Engineer: Which surface of the target, an EthD domain-containing protein from Laceyella, does this nanobody cover?

Target sequence: MYKTVGLYKRMDNEDQFYDYYTNVVVPQLLNIPGVLKVEVTRLHSTRASGDSTYFLMGETYFASYESFQRTLTTPEGKAALATALKESAEFLTAYVGQEESFKTNIFTKPHYIK

Starting nanobody: DVQLVESGGGLVQPGGSLRLSCAASGFTFSKYAMGWFRQAPGKEREFIGAIKPNDGSTYYAISERGRFTISRDNSKNTLYLQMNSLRPEDTAVYYCAARFGLVDDLSNPDYYLYWGQGTLVTVSS

Predicted starting complex, target first:
Amino acid sequence: MYKTVGLYKRMDNEDQFYDYYTNVVVPQLLNIPGVLKVEVTRLHSTRASGDSTYFLMGETYFASYESFQRTLTTPEGKAALATALKESAEFLTAYVGQEESFKTNIFTKPHYIK
Amino acid sequence: DVQLVESGGGLVQPGGSLRLSCAASGFTFSKYAMGWFRQAPGKEREFIGAIKPNDGSTYYAISERGRFTISRDNSKNTLYLQMNSLRPEDTAVYYCAARFGLVDDLSNPDYYLYWGQGTLVTVSS
Repeated sequence: MYKTVGLYKRMDNEDQFYDYYTNVVVPQLLNIPGVLKVEVTRLHSTRASGDSTYFLMGETYFASYESFQRTLTTPEGKAALATALKESAEFLTAYVGQEESFKTNIFTKPHYIK
Repeated sequence: DVQLVESGGGLVQPGGSLRLSCAASGFTFSKYAMGWFRQAPGKEREFIGAIKPNDGSTYYAISERGRFTISRDNSKNTLYLQMNSLRPEDTAVYYCAARFGLVDDLSNPDYYLYWGQGTLVTVSS
């Protein structure tokens, strides 16, 4: 799959932005024809690394690069992008890329007591 | 509200120069790529060039390279187009536009989120 990755820097009122992102931005993204899924990750630093630069990661998935390109030309795609950037673009670093999933198939078999 | 307002257009003789300005408000100007387009009467909108937000790299339509210079001043939220050696063929309405840089194709107007109203440049004797 192809996806966008948005990383938001730490900001004032992070809980409010998270609620805005999940309640306003995500539904608009899901309404765009061609978007397959949206994932939102709240980010935390480890104690050893100190404060993290980013607190939120949004990921939006598409079937292909071409599908992604088309969404950016549509009214729905433009509206969702504008909504995601409203008063927050200074905090946003965005990437796009090809995603490939690898899964482990680990089965835990029952232990039999002899 | 987002606004882009072009200024500096007018009447100029062939061989002359003009500097267009585009004042931006309502969005974080420094995070957006900015482009200049023009549309002559009876013609399709034509890409002139664009400037990236991060490193200020500029990209020009091949036909415009060498005569036009795009610059930006993030402290003033202003985009500029310096046009030299103007010709009658440069007569057009000039538009500034803003986009977020998710796709490298800077010349496609369909990727631009915000557009100015345009300023008229007339090159005539």

Analyst: It covers a mostly hydrophobic patch: helical residues Phe68, Leu72, Leu81 and Leu85 and strand residues Leu92 and Val96, with polar Thr73, Lys78 and Glu90 alongside. The binder reaches it through CDR1 and CDR3. Numbering is sequential along each chain, not an antibody scheme. All structures and binding outcomes here are predictions from a modeled interface, not measurements.

Engineer: With the starting design as the reference, what does the binder edit F100D do?

Analyst: It is computed to be unfavorable. Phe100 in CDR3 rests against target Leu85 and Leu92, and with aspartate no reliable binding pose emerges. A short, charged side chain probably suits those leucines poorly.

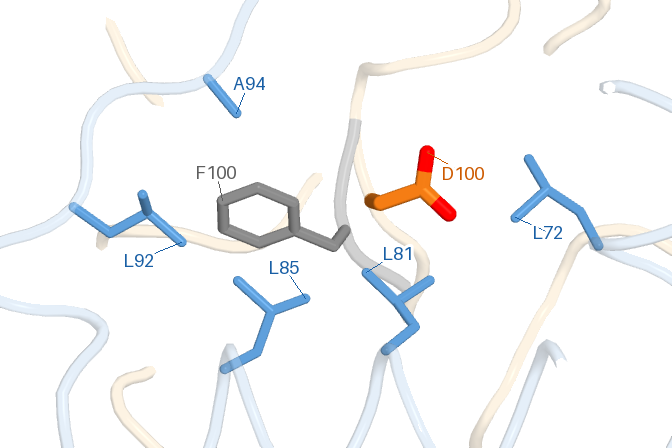
F100D near target Leu81, Leu85 and Leu92, with the old side chain gray, the new one orange and target residues blue. Here and below, any dashes link polar atoms that lie close in one sampled model; the text counts only contacts that most of the models share.

Engineer: What about T28I, F100E and Y114G together?

Analyst: That candidate is computed to be strongly unfavorable. In the reference, CDR1's Thr28 meets target Glu90, Phe100 covers two leucines, and CDR3's Tyr114 grazes target Ala82. The candidate cannot be placed with confidence. Charge at position 100 may contribute, but the edits are not separated.

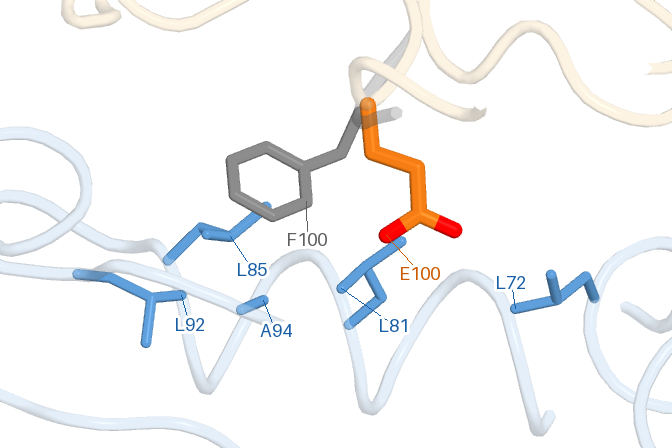
F100E laid onto the reference pose, near target Leu81, Leu85 and Leu92.

Engineer: And F100V?

Analyst: It is computed to be strongly unfavorable. Phenylalanine's packing against target Leu85 and Leu92 gives way to an uncertain pose. Valine is nonpolar, so the position seems to need the ring's reach or shape too.

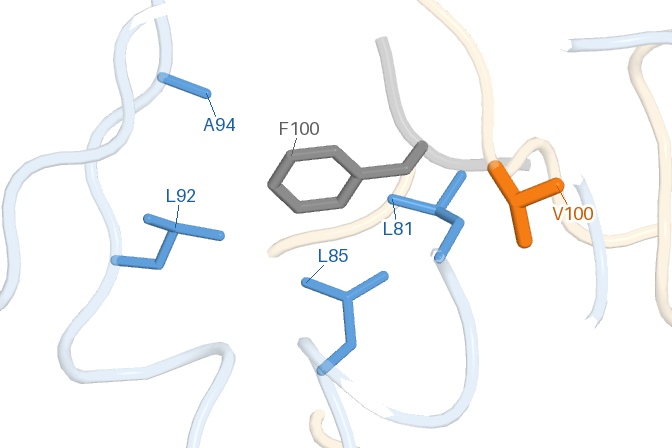
F100V laid onto the reference pose, beside target Leu85 and Leu92.

Engineer: How do Y32F, K52R and N54G fare?

Analyst: Together they are computed to be favorable, and this candidate becomes the reference. CDR1's Phe32 lies against target Leu85 as tyrosine does, while CDR2 positions 52 and 54 have no consistent target contact before or after. Dropping a hydroxyl beside a leucine may help, but the contacts single out no edit.

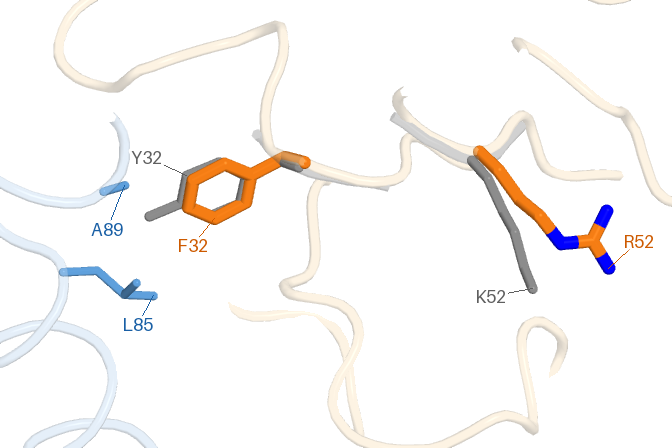
Y32F and K52R, with target Leu85 and Ala89.

Engineer: What happens with K31V, V103I and Y111S?

Analyst: The combination is computed to be strongly unfavorable. Binder Lys31 lies along target Ala89 and Glu90. In CDR3, Val103 meets target Phe68 and Leu72, and Tyr111 meets target Leu72 and Thr73. With all three changed, there is no dependable pose to show which matters most.

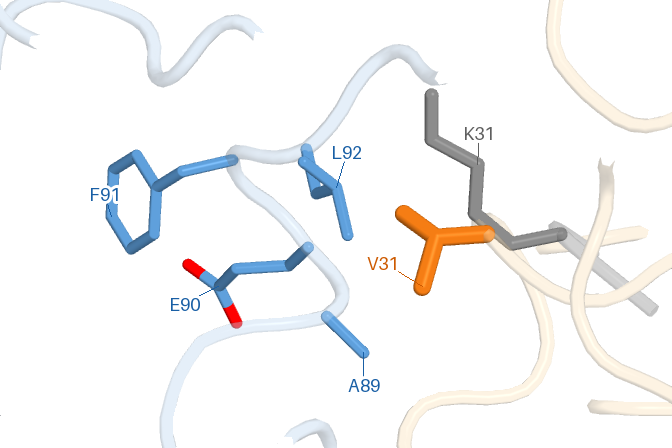
K31V beside target Ala89, Glu90 and Leu92.

Engineer: And Y111T alone?

Analyst: This edit is computed to be strongly unfavorable. The tyrosine covers target Leu72 and Thr73, whereas threonine leaves the binder's placement unresolved. Both carry a hydroxyl, which points to the large ring as the useful part.

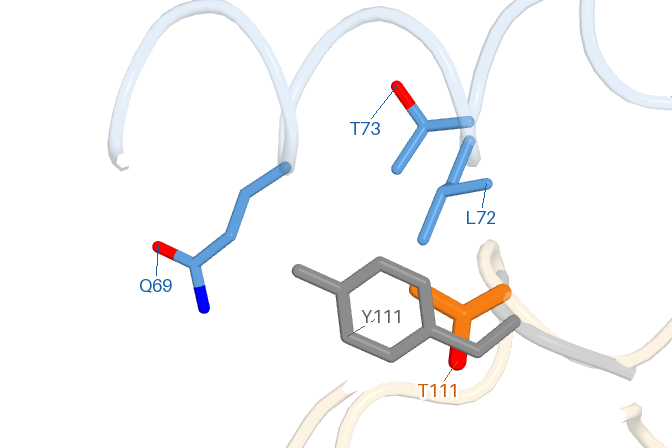
Y111T beside target Gln69, Leu72 and Thr73.

Engineer: What of S30R, K31L and R52K?

Analyst: They are computed to be strongly unfavorable, with no trustworthy pose. Of these binder residues, only Lys31 steadily touches the target in the reference, at Ala89 and Glu90. Losing its positive charge near the glutamate is a plausible cost, though the other edits may share in it.

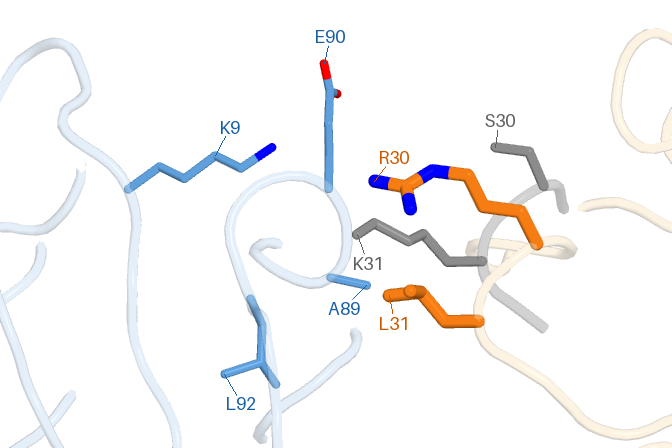
K31L and S30R, with target Lys9, Ala89, Glu90 and Leu92.

Engineer: How does L113V compare?

Analyst: It is computed to be strongly unfavorable. Leu113 in CDR3 sits against target Lys78 and Leu81, and the valine candidate has no clear placement. Being shorter and branched nearer the backbone, valine may miss the leucine and the lysine's nonpolar stem.

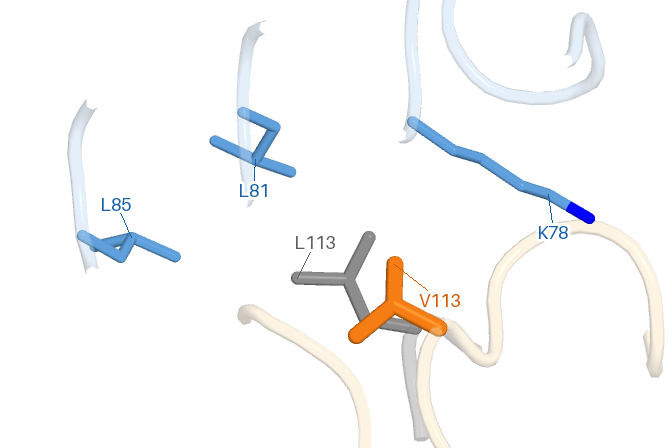
L113V beside target Lys78, Leu81 and Leu85.

Engineer: Suppose F100T, Y111T and Y114W come together.

Analyst: The result is computed to be strongly unfavorable. It removes the rings facing target Leu85 and Leu72 and enlarges the one skimming target Ala82, leaving the pose in doubt. Y111T is costly alone and could be explanation enough.

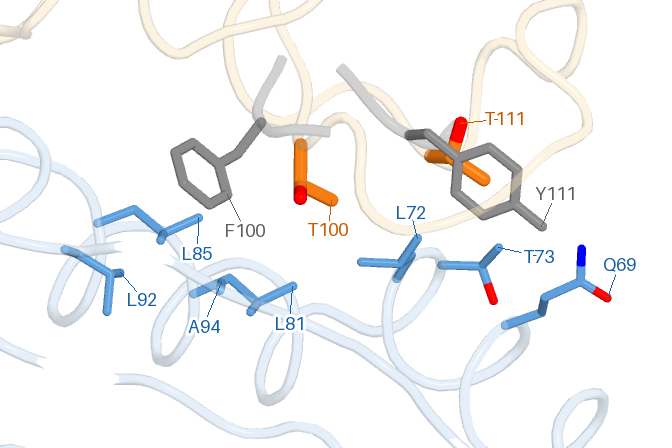
F100T and Y111T, with target Leu72, Thr73, Leu85 and Leu92.

Engineer: What about T28H, F32I and L113D?

Analyst: This set is computed to be strongly unfavorable. The old residues touch target Glu90, Leu85, and the Lys78 and Leu81 pair, respectively; the new contacts cannot be assigned reliably. Either the lost ring or a carboxylate near Leu81 could hurt, and histidine's part is unknown.

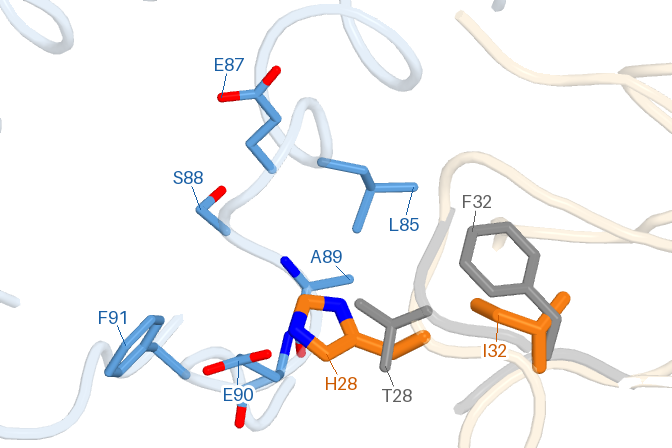
T28H and F32I laid onto the reference pose, near target Leu85, Ala89 and Glu90.

Engineer: What does L102W do?

Analyst: It is computed to be unfavorable. CDR3's Leu102 contacts target Leu72 and Leu81 in this reference. Tryptophan keeps both and reaches target Thr4, Phe68, Ala94 and Val96, but binder Phe100 loses target Leu92. The bulky ring may gain its contacts at its neighbor's expense.

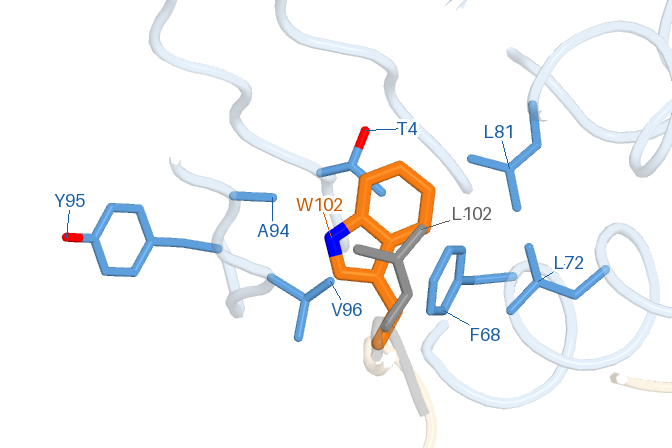
L102W among target Thr4, Phe68, Leu72, Leu81, Ala94 and Val96.

Engineer: And F32V?

Analyst: Valine there is computed to be strongly unfavorable. Binder Phe32 leans on target Leu85, and without the ring no convincing pose appears. Valine is probably too short to make that contact.

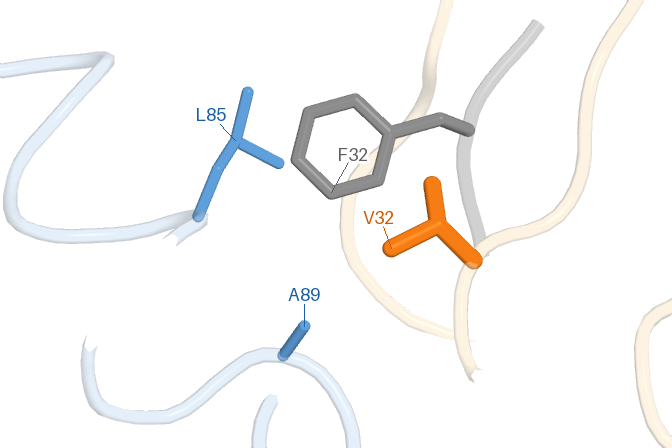
F32V beside target Leu85 and Ala89.

Engineer: How does G101Q fare?

Analyst: It is computed to be favorable and joins the reference. Neither glycine nor glutamine at this CDR3 position holds a steady target contact, but binder Val103 gains one with target Tyr65. The effect may be indirect, since replacing a flexible glycine can restrict a loop's shape.

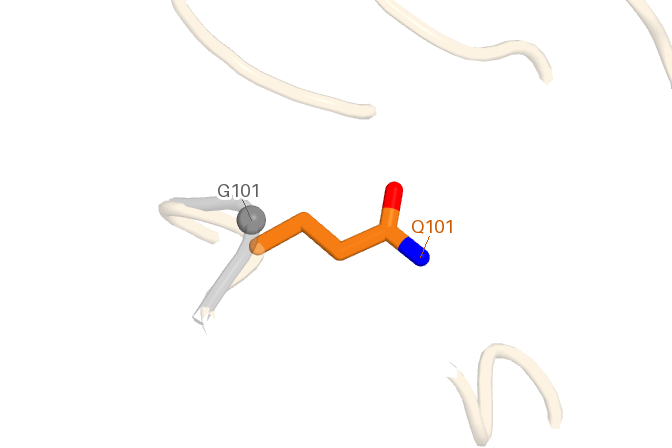
G101Q, with no target residue close enough to be drawn.

Engineer: What about L113Y?

Analyst: That edit is computed to be strongly unfavorable. Leucine's fit against target Lys78 and Leu81 is replaced by an unsettled pose. Since both smaller valine and larger tyrosine lose ground, the site appears selective for size and shape.

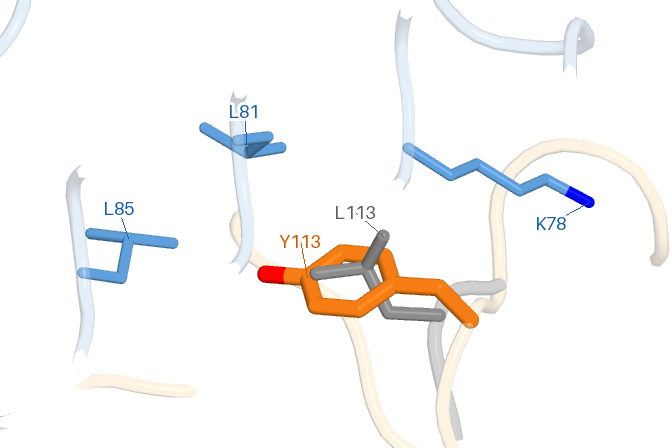
L113Y beside target Lys78, Leu81 and Leu85.

Engineer: And F32Y, F100I and V103D?

Analyst: The trio is computed to be strongly unfavorable, without a reliable pose. In the reference, binder Phe32 touches target Leu85, Phe100 now spans target Leu81, Leu85, Leu92 and Ala94, and Val103 meets target Tyr65, Phe68 and Leu72. Losing the ring at 100 and putting charge into a hydrophobic cluster at 103 are both likely costs, though neither is isolated.

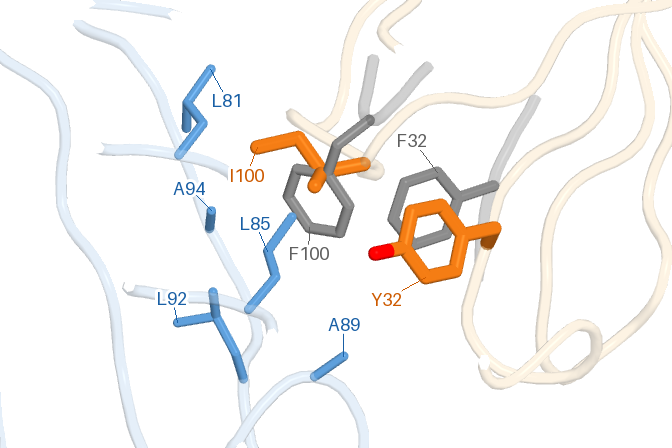
F100I and F32Y, with target Leu81, Leu85, Ala89 and Leu92.

Engineer: How about L102M, V103A and D110V?

Analyst: These are computed to be strongly unfavorable. Binder Leu102 and Val103 share target Phe68 and Leu72, while CDR3's Asp110 touches target Thr73 and hydrogen-bonds through its backbone to target Lys78. The candidate's placement is uncertain. Thinner packing, or the loss of negative charge near that lysine, might be responsible.

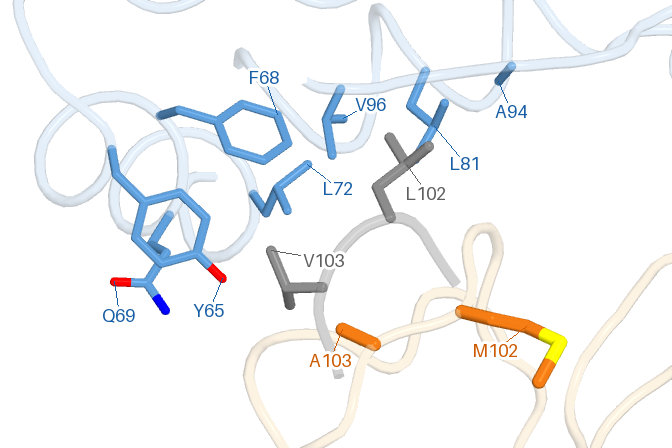
L102M and V103A laid onto the reference pose, near target Tyr65, Phe68, Leu72 and Leu81.

Engineer: What does Y114M do?

Analyst: It is computed to be strongly unfavorable. Binder Tyr114 only brushes target Ala82, yet methionine yields no credible pose. So light a contact does not explain the result; the ring may support CDR3 itself.

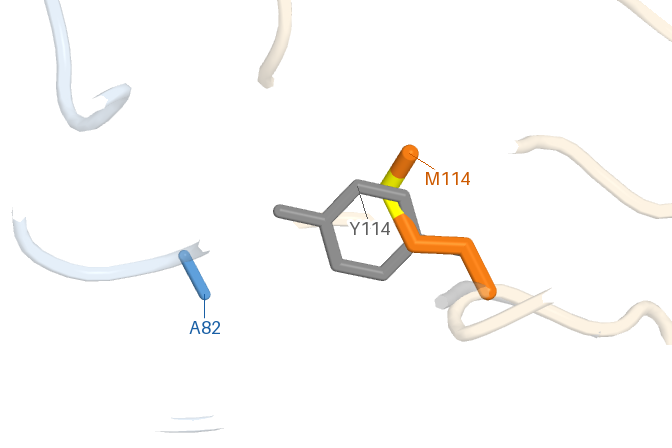
Y114M laid onto the reference pose, beside target Ala82.

Engineer: And F32Y, R52K and L102F?

Analyst: This candidate is computed to be strongly unfavorable. Binder Tyr32 only skims target Leu85 and Ala89, where phenylalanine packs against Leu85, and position 52 still lacks a steady contact. Binder Phe102 keeps target Phe68, Leu72, Leu81 and Val96 and adds Ala94, but binder Phe100 loses Leu81. That resembles the apparent crowding with L102W, although the two reversions may also count.

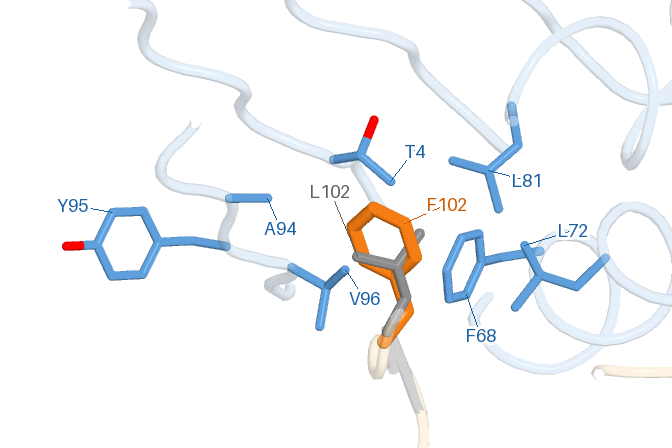
L102F among target Phe68, Leu72, Leu81, Ala94 and Val96.

Engineer: Which design is best overall?

Analyst: The reference carrying Y32F, K52R, N54G and G101Q. It is computed to be strongly favorable relative to the start, and its interface is predicted with moderate confidence.

Final sequence: DVQLVESGGGLVQPGGSLRLSCAASGFTFSKFAMGWFRQAPGKEREFIGAIRPGDGSTYYAISERGRFTISRDNSKNTLYLQMNSLRPEDTAVYYCAARFQLVDDLSNPDYYLYWGQGTLVTVSS

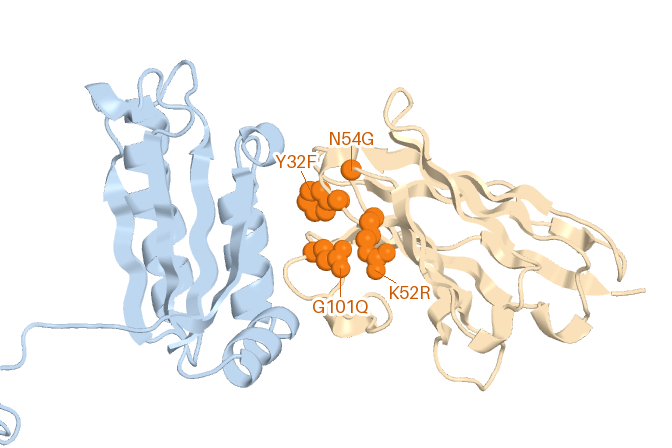
The whole final complex, with the target pale blue, the binder pale orange and side chains that differ from the start as orange spheres.

Engineer: So what does this target want from a binder?

Analyst: The predictions favor closely fitted hydrophobic side chains, mostly from CDR3. They prefer aromatic rings at binder positions 100, 111 and 32: phenylalanine over target Leu81, Leu85, Leu92 and Ala94, tyrosine on target Leu72 and Thr73, and phenylalanine on target Leu85. Leucine is preferred at binder positions 102 and 113, both against target Leu81.

Binder Val103 extends the packing to target Tyr65, while binder Thr28, Lys31 and Asp110 form polar edges, though these four change only in combinations, so their individual needs are less certain. With little or no direct contact, binder Gln101 and Tyr114 are also favored, and Arg52 and Gly54 are supported only as a group with Phe32.

The predictions argue against trading the contact rings for smaller side chains, placing charge on the hydrophobic patch, resizing Leu113, or enlarging Leu102 to gain contacts while Phe100 loses its own.